What makes a nanobody bind a Streptomyces LexA family protein: a walk through one design run

Target, LexA family protein from Streptomyces: MRMGHPPLPTPRQAAILRCIRETVAQHGQPPTVSEIGAAVGLSSTASVAYHLRKLEDQGILIRTNGQSRAYRIC
Starting binder, a nanobody numbered sequentially along its chain: QVQLQESGGGLVQPGGSLRLSCAASGSIASSLINGWYRQVPGKERELVATIYPTGRTKFADSARGRFTISRGNAKNTVYLQMNNLKPEDTAVYYCWSLTLAGDFRPTWGQGTQVTVSS

Modelled complex:
Amino acid sequence: MRMGHPPLPTPRQAAILRCIRETVAQHGQPPTVSEIGAAVGLSSTASVAYHLRKLEDQGILIRTNGQSRAYRIC
Amino acid sequence: QVQLQESGGGLVQPGGSLRLSCAASGSIASSLINGWYRQVPGKERELVATIYPTGRTKFADSARGRFTISRGNAKNTVYLQMNNLKPEDTAVYYCWSLTLAGDFRPTWGQGTQVTVSS
């Protein structure tokens, strides 16, 4: 019998979540995808969006309507 | 630190119901997301149900319409109500809690066995 682990944020995903949390705490709104990339060392917005989508699928992030600053920690 | 203990598992006939409980000790108030997943031996685990601080819920397709997830008003408890149980629901059920503190590490319990058999 194999004991699995819960879905854990990867170190990269944890860094993304910290960026979002800190930006909301300091500025009252989430960062853009580009700002996330800069904060975590990812130059490709597609790479950032991939991680954001995975975190949304796992229920850790929610996406708000009609905003470039779309992702909030639930 | 949060510690989690599941209860409410057992043997039930097809079509029956069980209510699983997940009791937390420690600082459950910092939990952001709670949920349940299940593991059938030899298969990948399945995320069954999730509840967010807003009360929003999300379910696997296999559980939708039959299972409900909720938090207790007394705090520190999460429930999974399972109705119309099928043999395919036989698994070890684990609760988990994800907090935003520290490094976003989930906590989980040791599991409770649910067996659905005639």

All structures here are computed models, and whether each change helps or hurts binding is likewise a computed prediction that no experiment has confirmed.

1. Take the starting design as the template. Identify the impact of Leu32→Phe + Pro53→Trp, one change in CDR1 and one in CDR2, on the binding strength of this binder.
Prediction: Binding strength is essentially unaffected, so the template stays as it is. Neither the template nor the variant has a trustworthy modelled placement on the target. The contacts therefore cannot say what the two added aromatic rings do.

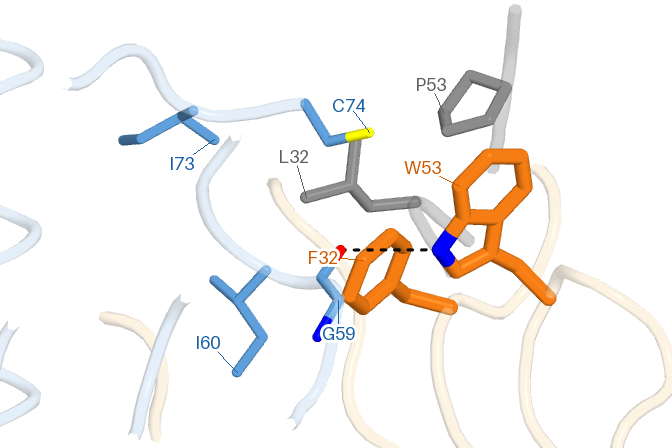
Close-up of the binder's Leu32→Phe + Pro53→Trp, old side chains gray and new ones orange, near the target's Gly59, Ile60, Ile73 and Cys74 in blue. These views use one predicted model apiece and draw its polar contacts as dashes; the discussion ignores those that don't recur across predictions.

2. How would you characterise the impact of Tyr52→Ser + Pro53→Lys, neighbours in CDR2, on the bound state?
Prediction: The bound state is stabilised, and both changes enter the template. A placement can now be read: the binder's Ser52 rests against the target's Gly59, while Lys53 makes only faint contact with Cys74. A small side chain probably suits the space beside a glycine, but the changes arrive together, so neither earns the credit alone.

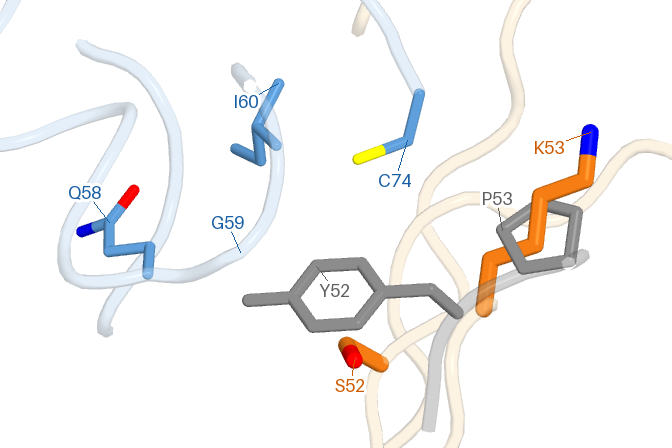
Close-up of the binder's Tyr52→Ser + Pro53→Lys near the target's Gln58, Gly59, Ile60 and Cys74.

3. I need a binder at least as good as the template. Does the Leu98→Tyr + Asp103→Arg variant, changed twice in CDR3, clear that bar?
Prediction: No, it falls short, and the template stays. In the template, the binder's Leu98 lies against the target's Pro9 and Ile60, and Asp103 lightly touches Ala14 and Arg18. The variant has no dependable placement to compare. One plausible reason is charge: Asp103→Arg puts a positive side chain where the target already offers positive Arg18.

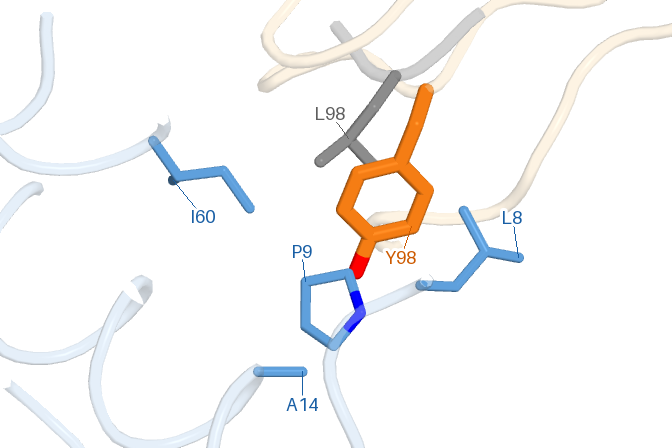
Close-up of the binder's Leu98→Tyr near the target's Leu8, Pro9, Ala14 and Ile60.

4. After Leu98→Ala + Ala101→Tyr, again in CDR3, is the binding to the target going down?
Prediction: Yes, it goes down, and the template is kept. Leu98 contacts the target's Pro9 and Ile60, while Ala101 only grazes Arg21. Alanine is much smaller than leucine and probably gives up greasy surface there. Still, the variant's placement is uncertain, and the new tyrosine may share the blame.

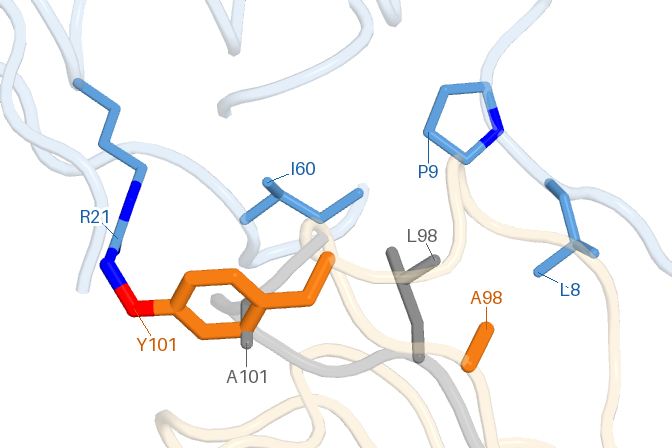
Close-up of the binder's Leu98→Ala + Ala101→Tyr near the target's Leu8, Pro9, Arg21 and Ile60.

5. Now a single change in CDR2. Identify the impact of Lys53→Tyr on the binding strength of this binder.
Prediction: Binding strength decreases, so Lys53 remains in the template. This is a clean test of one position, yet the contacts explain little. Lys53 touches the target's Cys74 only lightly, and no reliable placement emerges for Tyr53. What can be said is that an aromatic ring is not predicted to improve on lysine here.

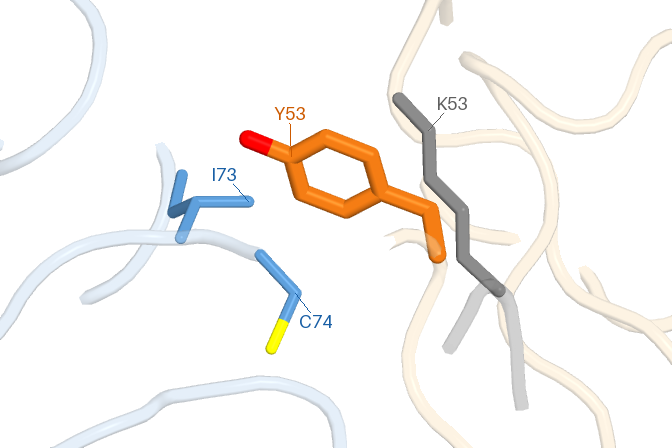
Close-up of the binder's Lys53→Tyr near the target's Ile73 and Cys74.

6. How would you characterise the impact of Leu100→Ile + Pro106→Phe, both in CDR3, on the bound state?
Prediction: The bound state is destabilised, and the template does not move. There, Leu100 hydrogen-bonds through its backbone to the target's Arg21 and lies against Ile73, while Pro106 sits against Leu8. Both replacements are still greasy, so loss of hydrophobic character is not the explanation. Without a confident model of the variant, the cause stays open.

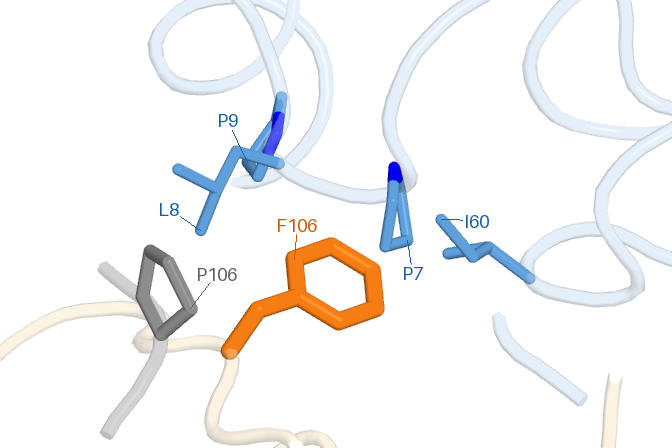
Close-up of the binder's Pro106→Phe near the target's Pro7, Leu8, Pro9 and Ile60.

7. The same two CDR3 positions, now with charges. I need a binder at least as good as the template. Does the Leu100→Arg + Pro106→Asp variant clear that bar?
Prediction: No, it falls far short, and the template is unchanged. Leu100 neighbours the target's Arg21 and Ile73, so an arginine there probably meets like charge. Pro106→Asp also swaps a greasy contact with Leu8 for a charged side chain. The variant has no reliable placement, and the two effects cannot be separated.

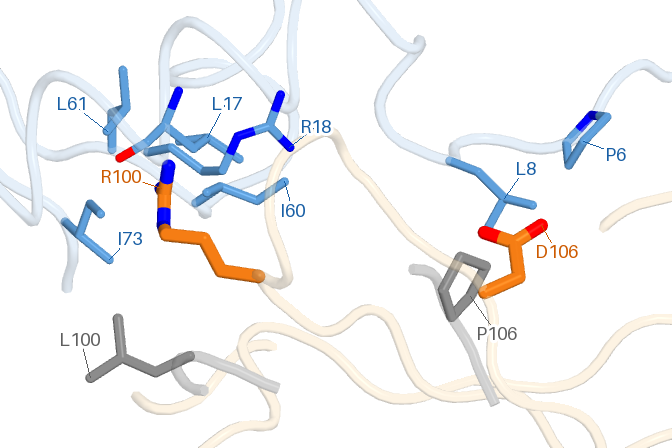
The binder's Leu100→Arg + Pro106→Asp, with the variant laid onto the earlier design's pose, near the target's Pro6, Leu8, Leu17, Arg18, Ile60, Leu61 and Ile73.

8. Position 100 once more, this time alone. After Leu100→Glu, is the binding to the target going down?
Prediction: No, it goes up instead, and by a large margin; Glu100 joins the template. The backbone hydrogen bond to the target's Arg21 survives, but the side chain now lies against Arg21 rather than Ile73. Nearby, the binder's Asp103 gains a salt bridge with Arg21 and a backbone hydrogen bond to Arg18. Gly102's backbone bond to Arg21 and Pro106's contact with Leu8 disappear. Negative charge beside a positive patch is the likely benefit.

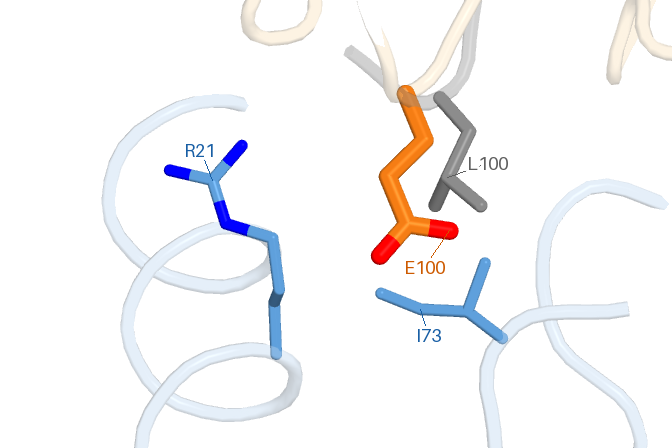
Close-up of the binder's Leu100→Glu near the target's Arg21 and Ile73.

9. Identify the impact of Ile33→Leu + Trp96→Asn, one change in CDR1 and one in CDR3, on the binding strength of this binder.
Prediction: Binding strength increases, and both changes enter the template. Ile33 touches the target's Ile60; Leu33 reaches both Ile60 and Leu8. Position 96 brushes Leu8 before and after. The contacts point towards Leu33, whose shape may suit this greasy spot better, but no variant here separates the pair.

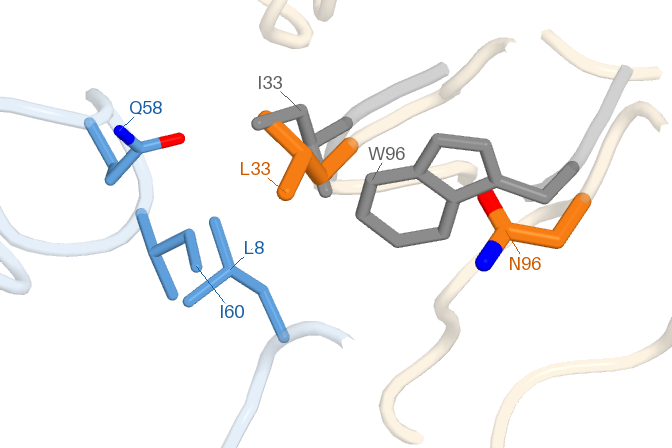
Close-up of the binder's Ile33→Leu + Trp96→Asn near the target's Leu8, Gln58 and Ile60.

10. How would you characterise the impact of Leu33→Val, a single change in CDR1, on the bound state?
Prediction: The bound state is strongly destabilised, and Leu33 stays in the template. Val33 keeps the target's Ile60 but loses Leu8, probably because it is smaller. The whole pose shifts as well: the binder's Leu32 leaves Ile73, and Tyr37 loses its side-chain hydrogen bond to the backbone of Leu8. New contacts from Arg45 to Pro7 and from Thr50 to Gln58 do not make up for this.

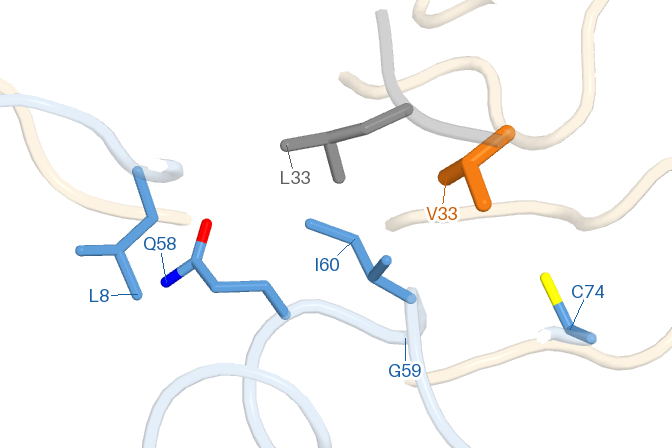
Close-up of the binder's Leu33→Val near the target's Leu8, Gln58, Gly59, Ile60 and Cys74.

11. I need a binder at least as good as the template. Does the Leu33→Met variant clear that bar?
Prediction: No, it falls short, and the template holds. Met33 keeps the target's Leu8 and adds Pro7, but gives up Ile60. Elsewhere the binder's Tyr37 loses its bond to the Leu8 backbone and Thr50 its bond to Gln58, despite new packing by both. Methionine is greasy too, so hydrophobic character alone seems insufficient at this position.

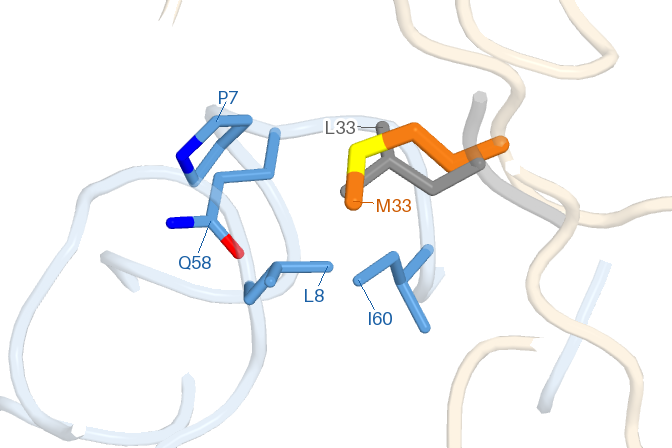
Close-up of the binder's Leu33→Met near the target's Pro7, Leu8, Gln58 and Ile60.

12. After Leu32→Phe + Phe104→Ser, in CDR1 and CDR3, is the binding to the target going down?
Prediction: Yes, it goes down, and steeply; the template stays. Phe104 lies against the target's Leu17, Arg18, Arg21 and Ile73, and Leu32 against Ile73 and Cys74. Serine is small and polar, so it probably cannot replace the broad contact of phenylalanine. The variant lacks a dependable placement, however, and Leu32→Phe may contribute.

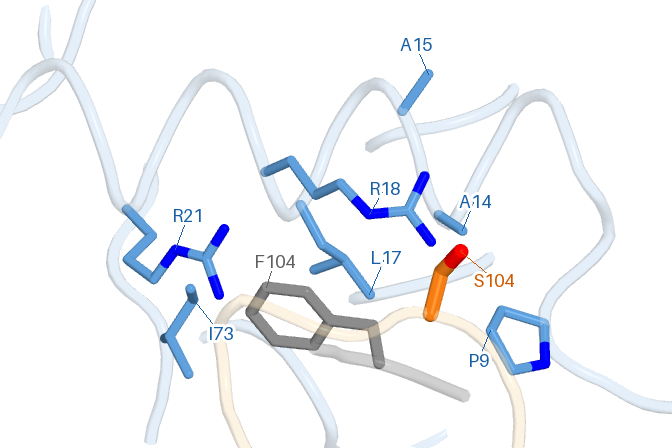
The binder's Phe104→Ser, with the variant laid onto the earlier design's pose, near the target's Pro9, Ala14, Ala15, Leu17, Arg18, Arg21 and Ile73.

13. Suppose CDR2 returns to the starting residues at two positions. Identify the impact of Ser52→Tyr + Lys53→Pro on the binding strength of this binder.
Prediction: Binding strength decreases greatly, so Ser52 and Lys53 remain. Tyr52 lies against the target's Pro7 and Gln58, while Pro53 takes over the contact with Gly59. The pose shifts, the binder's Leu33 leaves Ile60, and Tyr37 loses both its packing on Pro7 and its bond to the Leu8 backbone. The bulk of tyrosine may force this, though the pair is tested only together.

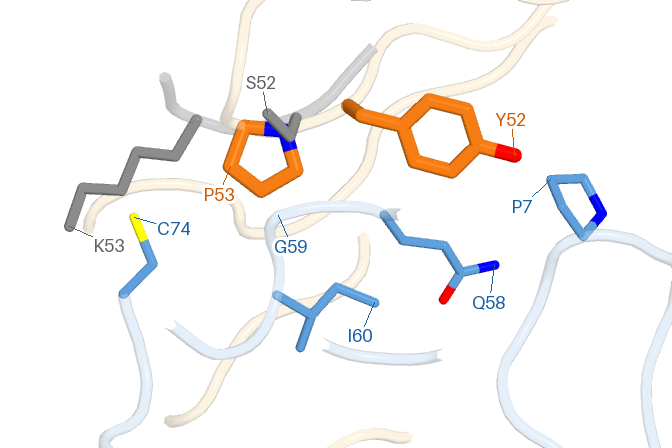
Close-up of the binder's Ser52→Tyr + Lys53→Pro near the target's Pro7, Gln58, Gly59, Ile60 and Cys74.

14. How would you characterise the impact of Leu32→Phe + Asp103→Glu, in CDR1 and CDR3, on the bound state?
Prediction: The bound state is strongly destabilised, and the template is retained. Phe32 still touches the target's Ile73 and Cys74. Glu103 keeps its salt bridge with Arg21 but loses both the one with Arg18 and the backbone bond to Arg18. Charge is unchanged, so the longer side chain may fit less well. The pose also shifts, and the two changes cannot be untangled.

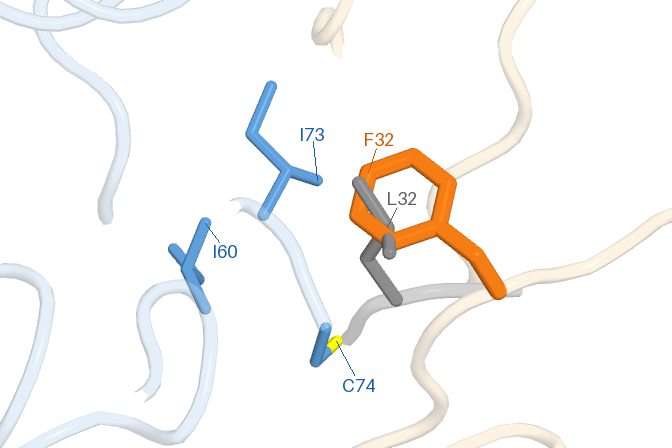
Close-up of the binder's Leu32→Phe near the target's Ile60, Ile73 and Cys74.

15. I need a binder at least as good as the template. Does the Lys53→Val + Lys58→Arg variant, changed twice in CDR2, clear that bar?
Prediction: No, it falls short, and both lysines stay. Val53 actually makes firmer contact with the target's Cys74. Lys58, however, holds a salt bridge with Asp57, and Arg58 replaces it with a hydrogen bond to that residue's backbone. The binder's Leu33 also loses Leu8 and Ile60. Positive charge at position 58 is evidently not the whole story, since arginine keeps it.

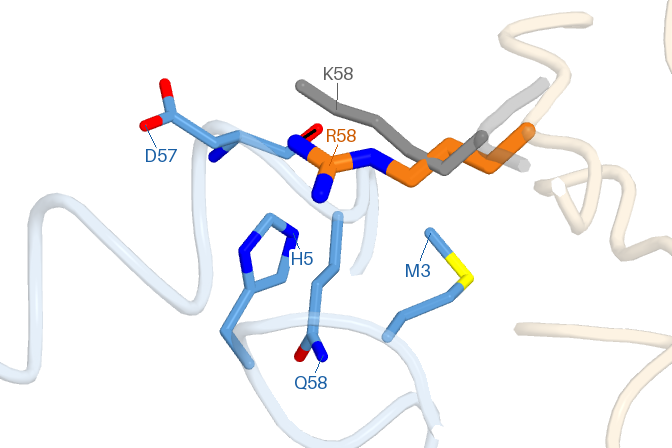
Close-up of the binder's Lys58→Arg near the target's Met3, His5, Asp57 and Gln58.

16. After Leu32→Pro + Ser52→Asp, in CDR1 and CDR2, is the binding to the target going down?
Prediction: Yes, it goes down by a wide margin, and the template is kept. Pro32 trades the target's Ile73 and Cys74 for Ile60, and Asp52 only skims Gln58 and Gly59. The binder's Tyr37 and Thr50 lose their hydrogen bonds to the Leu8 backbone and to Gln58. Proline's smaller greasy surface may matter, but Asp52 is an equally open suspect.

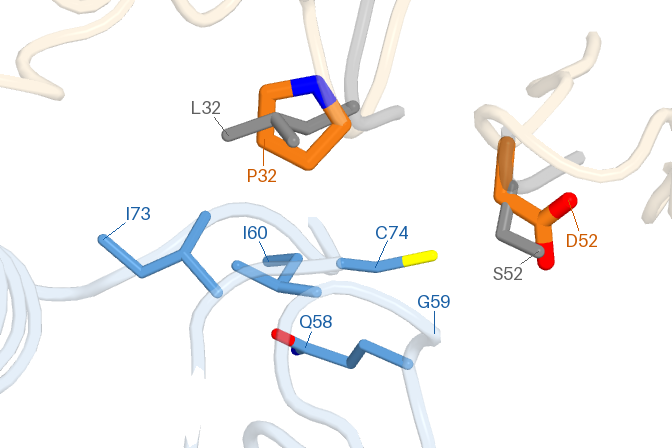
Close-up of the binder's Leu32→Pro + Ser52→Asp near the target's Gln58, Gly59, Ile60, Ile73 and Cys74.

17. Position 52 now changes alone. Identify the impact of Ser52→Leu on the binding strength of this binder.
Prediction: Binding strength decreases greatly, and Ser52 stays. Leu52 finds no stable contact with the target, and the pose shifts. The binder's Leu33 leaves Leu8, while Tyr37 and Thr50 lose their hydrogen bonds. Leucine is larger and greasier than serine, which probably makes it a poor match for the spot beside Gly59.

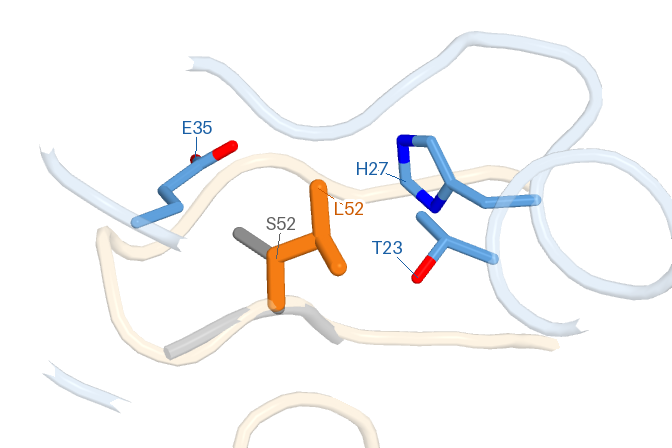
The binder's Ser52→Leu, with the old binder laid onto the new pose, near the target's Thr23, His27 and Glu35.

18. How would you characterise the impact of Leu33→Arg + Phe104→Tyr, in CDR1 and CDR3, on the bound state?
Prediction: The bound state is strongly destabilised, and the template stands. Arg33 hydrogen-bonds to the backbones of the target's Pro7 and Gln58, yet abandons Leu8 and Ile60. Tyr104 reaches Ala14, Leu17 and Arg18 but loses Arg21 and Ile73. A charged side chain probably suits the greasy spot at 33 badly; the share owed to Tyr104 is unknown.

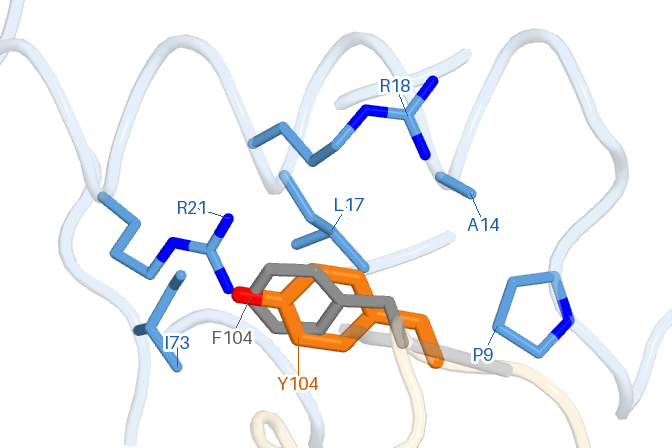
Close-up of the binder's Phe104→Tyr near the target's Pro9, Ala14, Leu17, Arg18, Arg21 and Ile73.

19. I need a binder at least as good as the template. Does the Leu33→Tyr variant clear that bar?
Prediction: No, it falls short, and Leu33 keeps its place. Tyr33 holds the target's Ile60 and adds Gln58, but loses Leu8. The binder's Leu98 gains Ile60, while Tyr37 loses its bond to the Leu8 backbone. The bulkier, more polar tyrosine probably fits this greasy site less well.

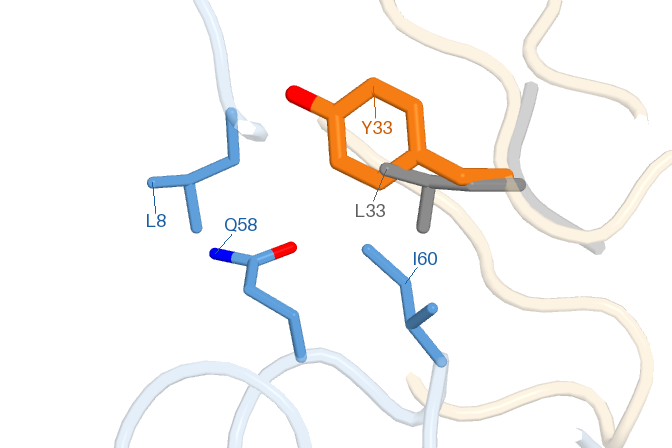
Close-up of the binder's Leu33→Tyr near the target's Leu8, Gln58 and Ile60.

The best design is therefore the template left standing after trial 9. It carries Ile33→Leu, Tyr52→Ser, Pro53→Lys, Trp96→Asn and Leu100→Glu, and is predicted to bind far better than the start.
Final design: QVQLQESGGGLVQPGGSLRLSCAASGSIASSLLNGWYRQVPGKERELVATISKTGRTKFADSARGRFTISRGNAKNTVYLQMNNLKPEDTAVYYCNSLTEAGDFRPTWGQGTQVTVSS

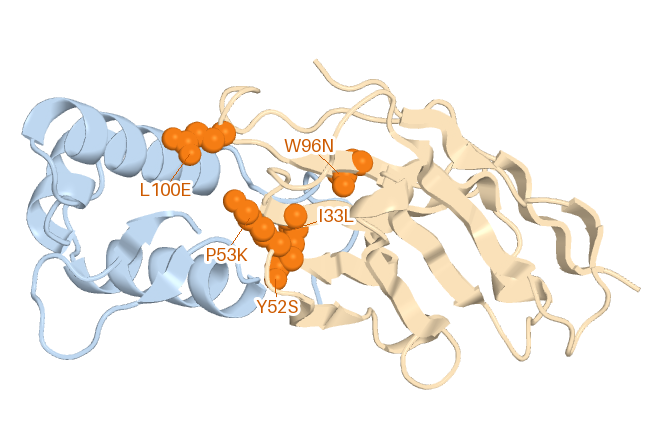
The whole final complex, target pale blue and binder pale orange, with the side chains that differ from the start as orange spheres.

So what does this target want from a binder? The predictions favor negative charge facing its Arg18 and Arg21. Glu100 is the clearest case, because it is tested alone; Asp103 bridges both arginines, though its replacements are tried only alongside other changes. Beside them, Phe104 offers a broad aromatic surface to Leu17, Arg18, Arg21 and Ile73, and neither serine nor tyrosine, each in a paired change, keeps all of it.

At position 33 the predictions favor leucine, which touches both Leu8 and Ile60. Valine, methionine and tyrosine, each tested alone, lose one of the two and do worse. Position 52 favors a small, uncharged side chain against Gly59: leucine fails alone, tyrosine and aspartate in pairs. Lys53 beats tyrosine directly, for reasons the contacts leave unclear. Lys58 pairs with Asp57, and Leu32 covers Ile73 and Cys74, but both rest on paired evidence.

Watch Tyr37 too. Its bond to the Leu8 backbone disappears in every readable variant of the final design, so keeping it looks worthwhile, although this is an association and not a proven cause. What to avoid, on these predictions, is positive charge near Arg18 and Arg21, bulk at position 52, and anything at position 33 that gives up Leu8 or Ile60.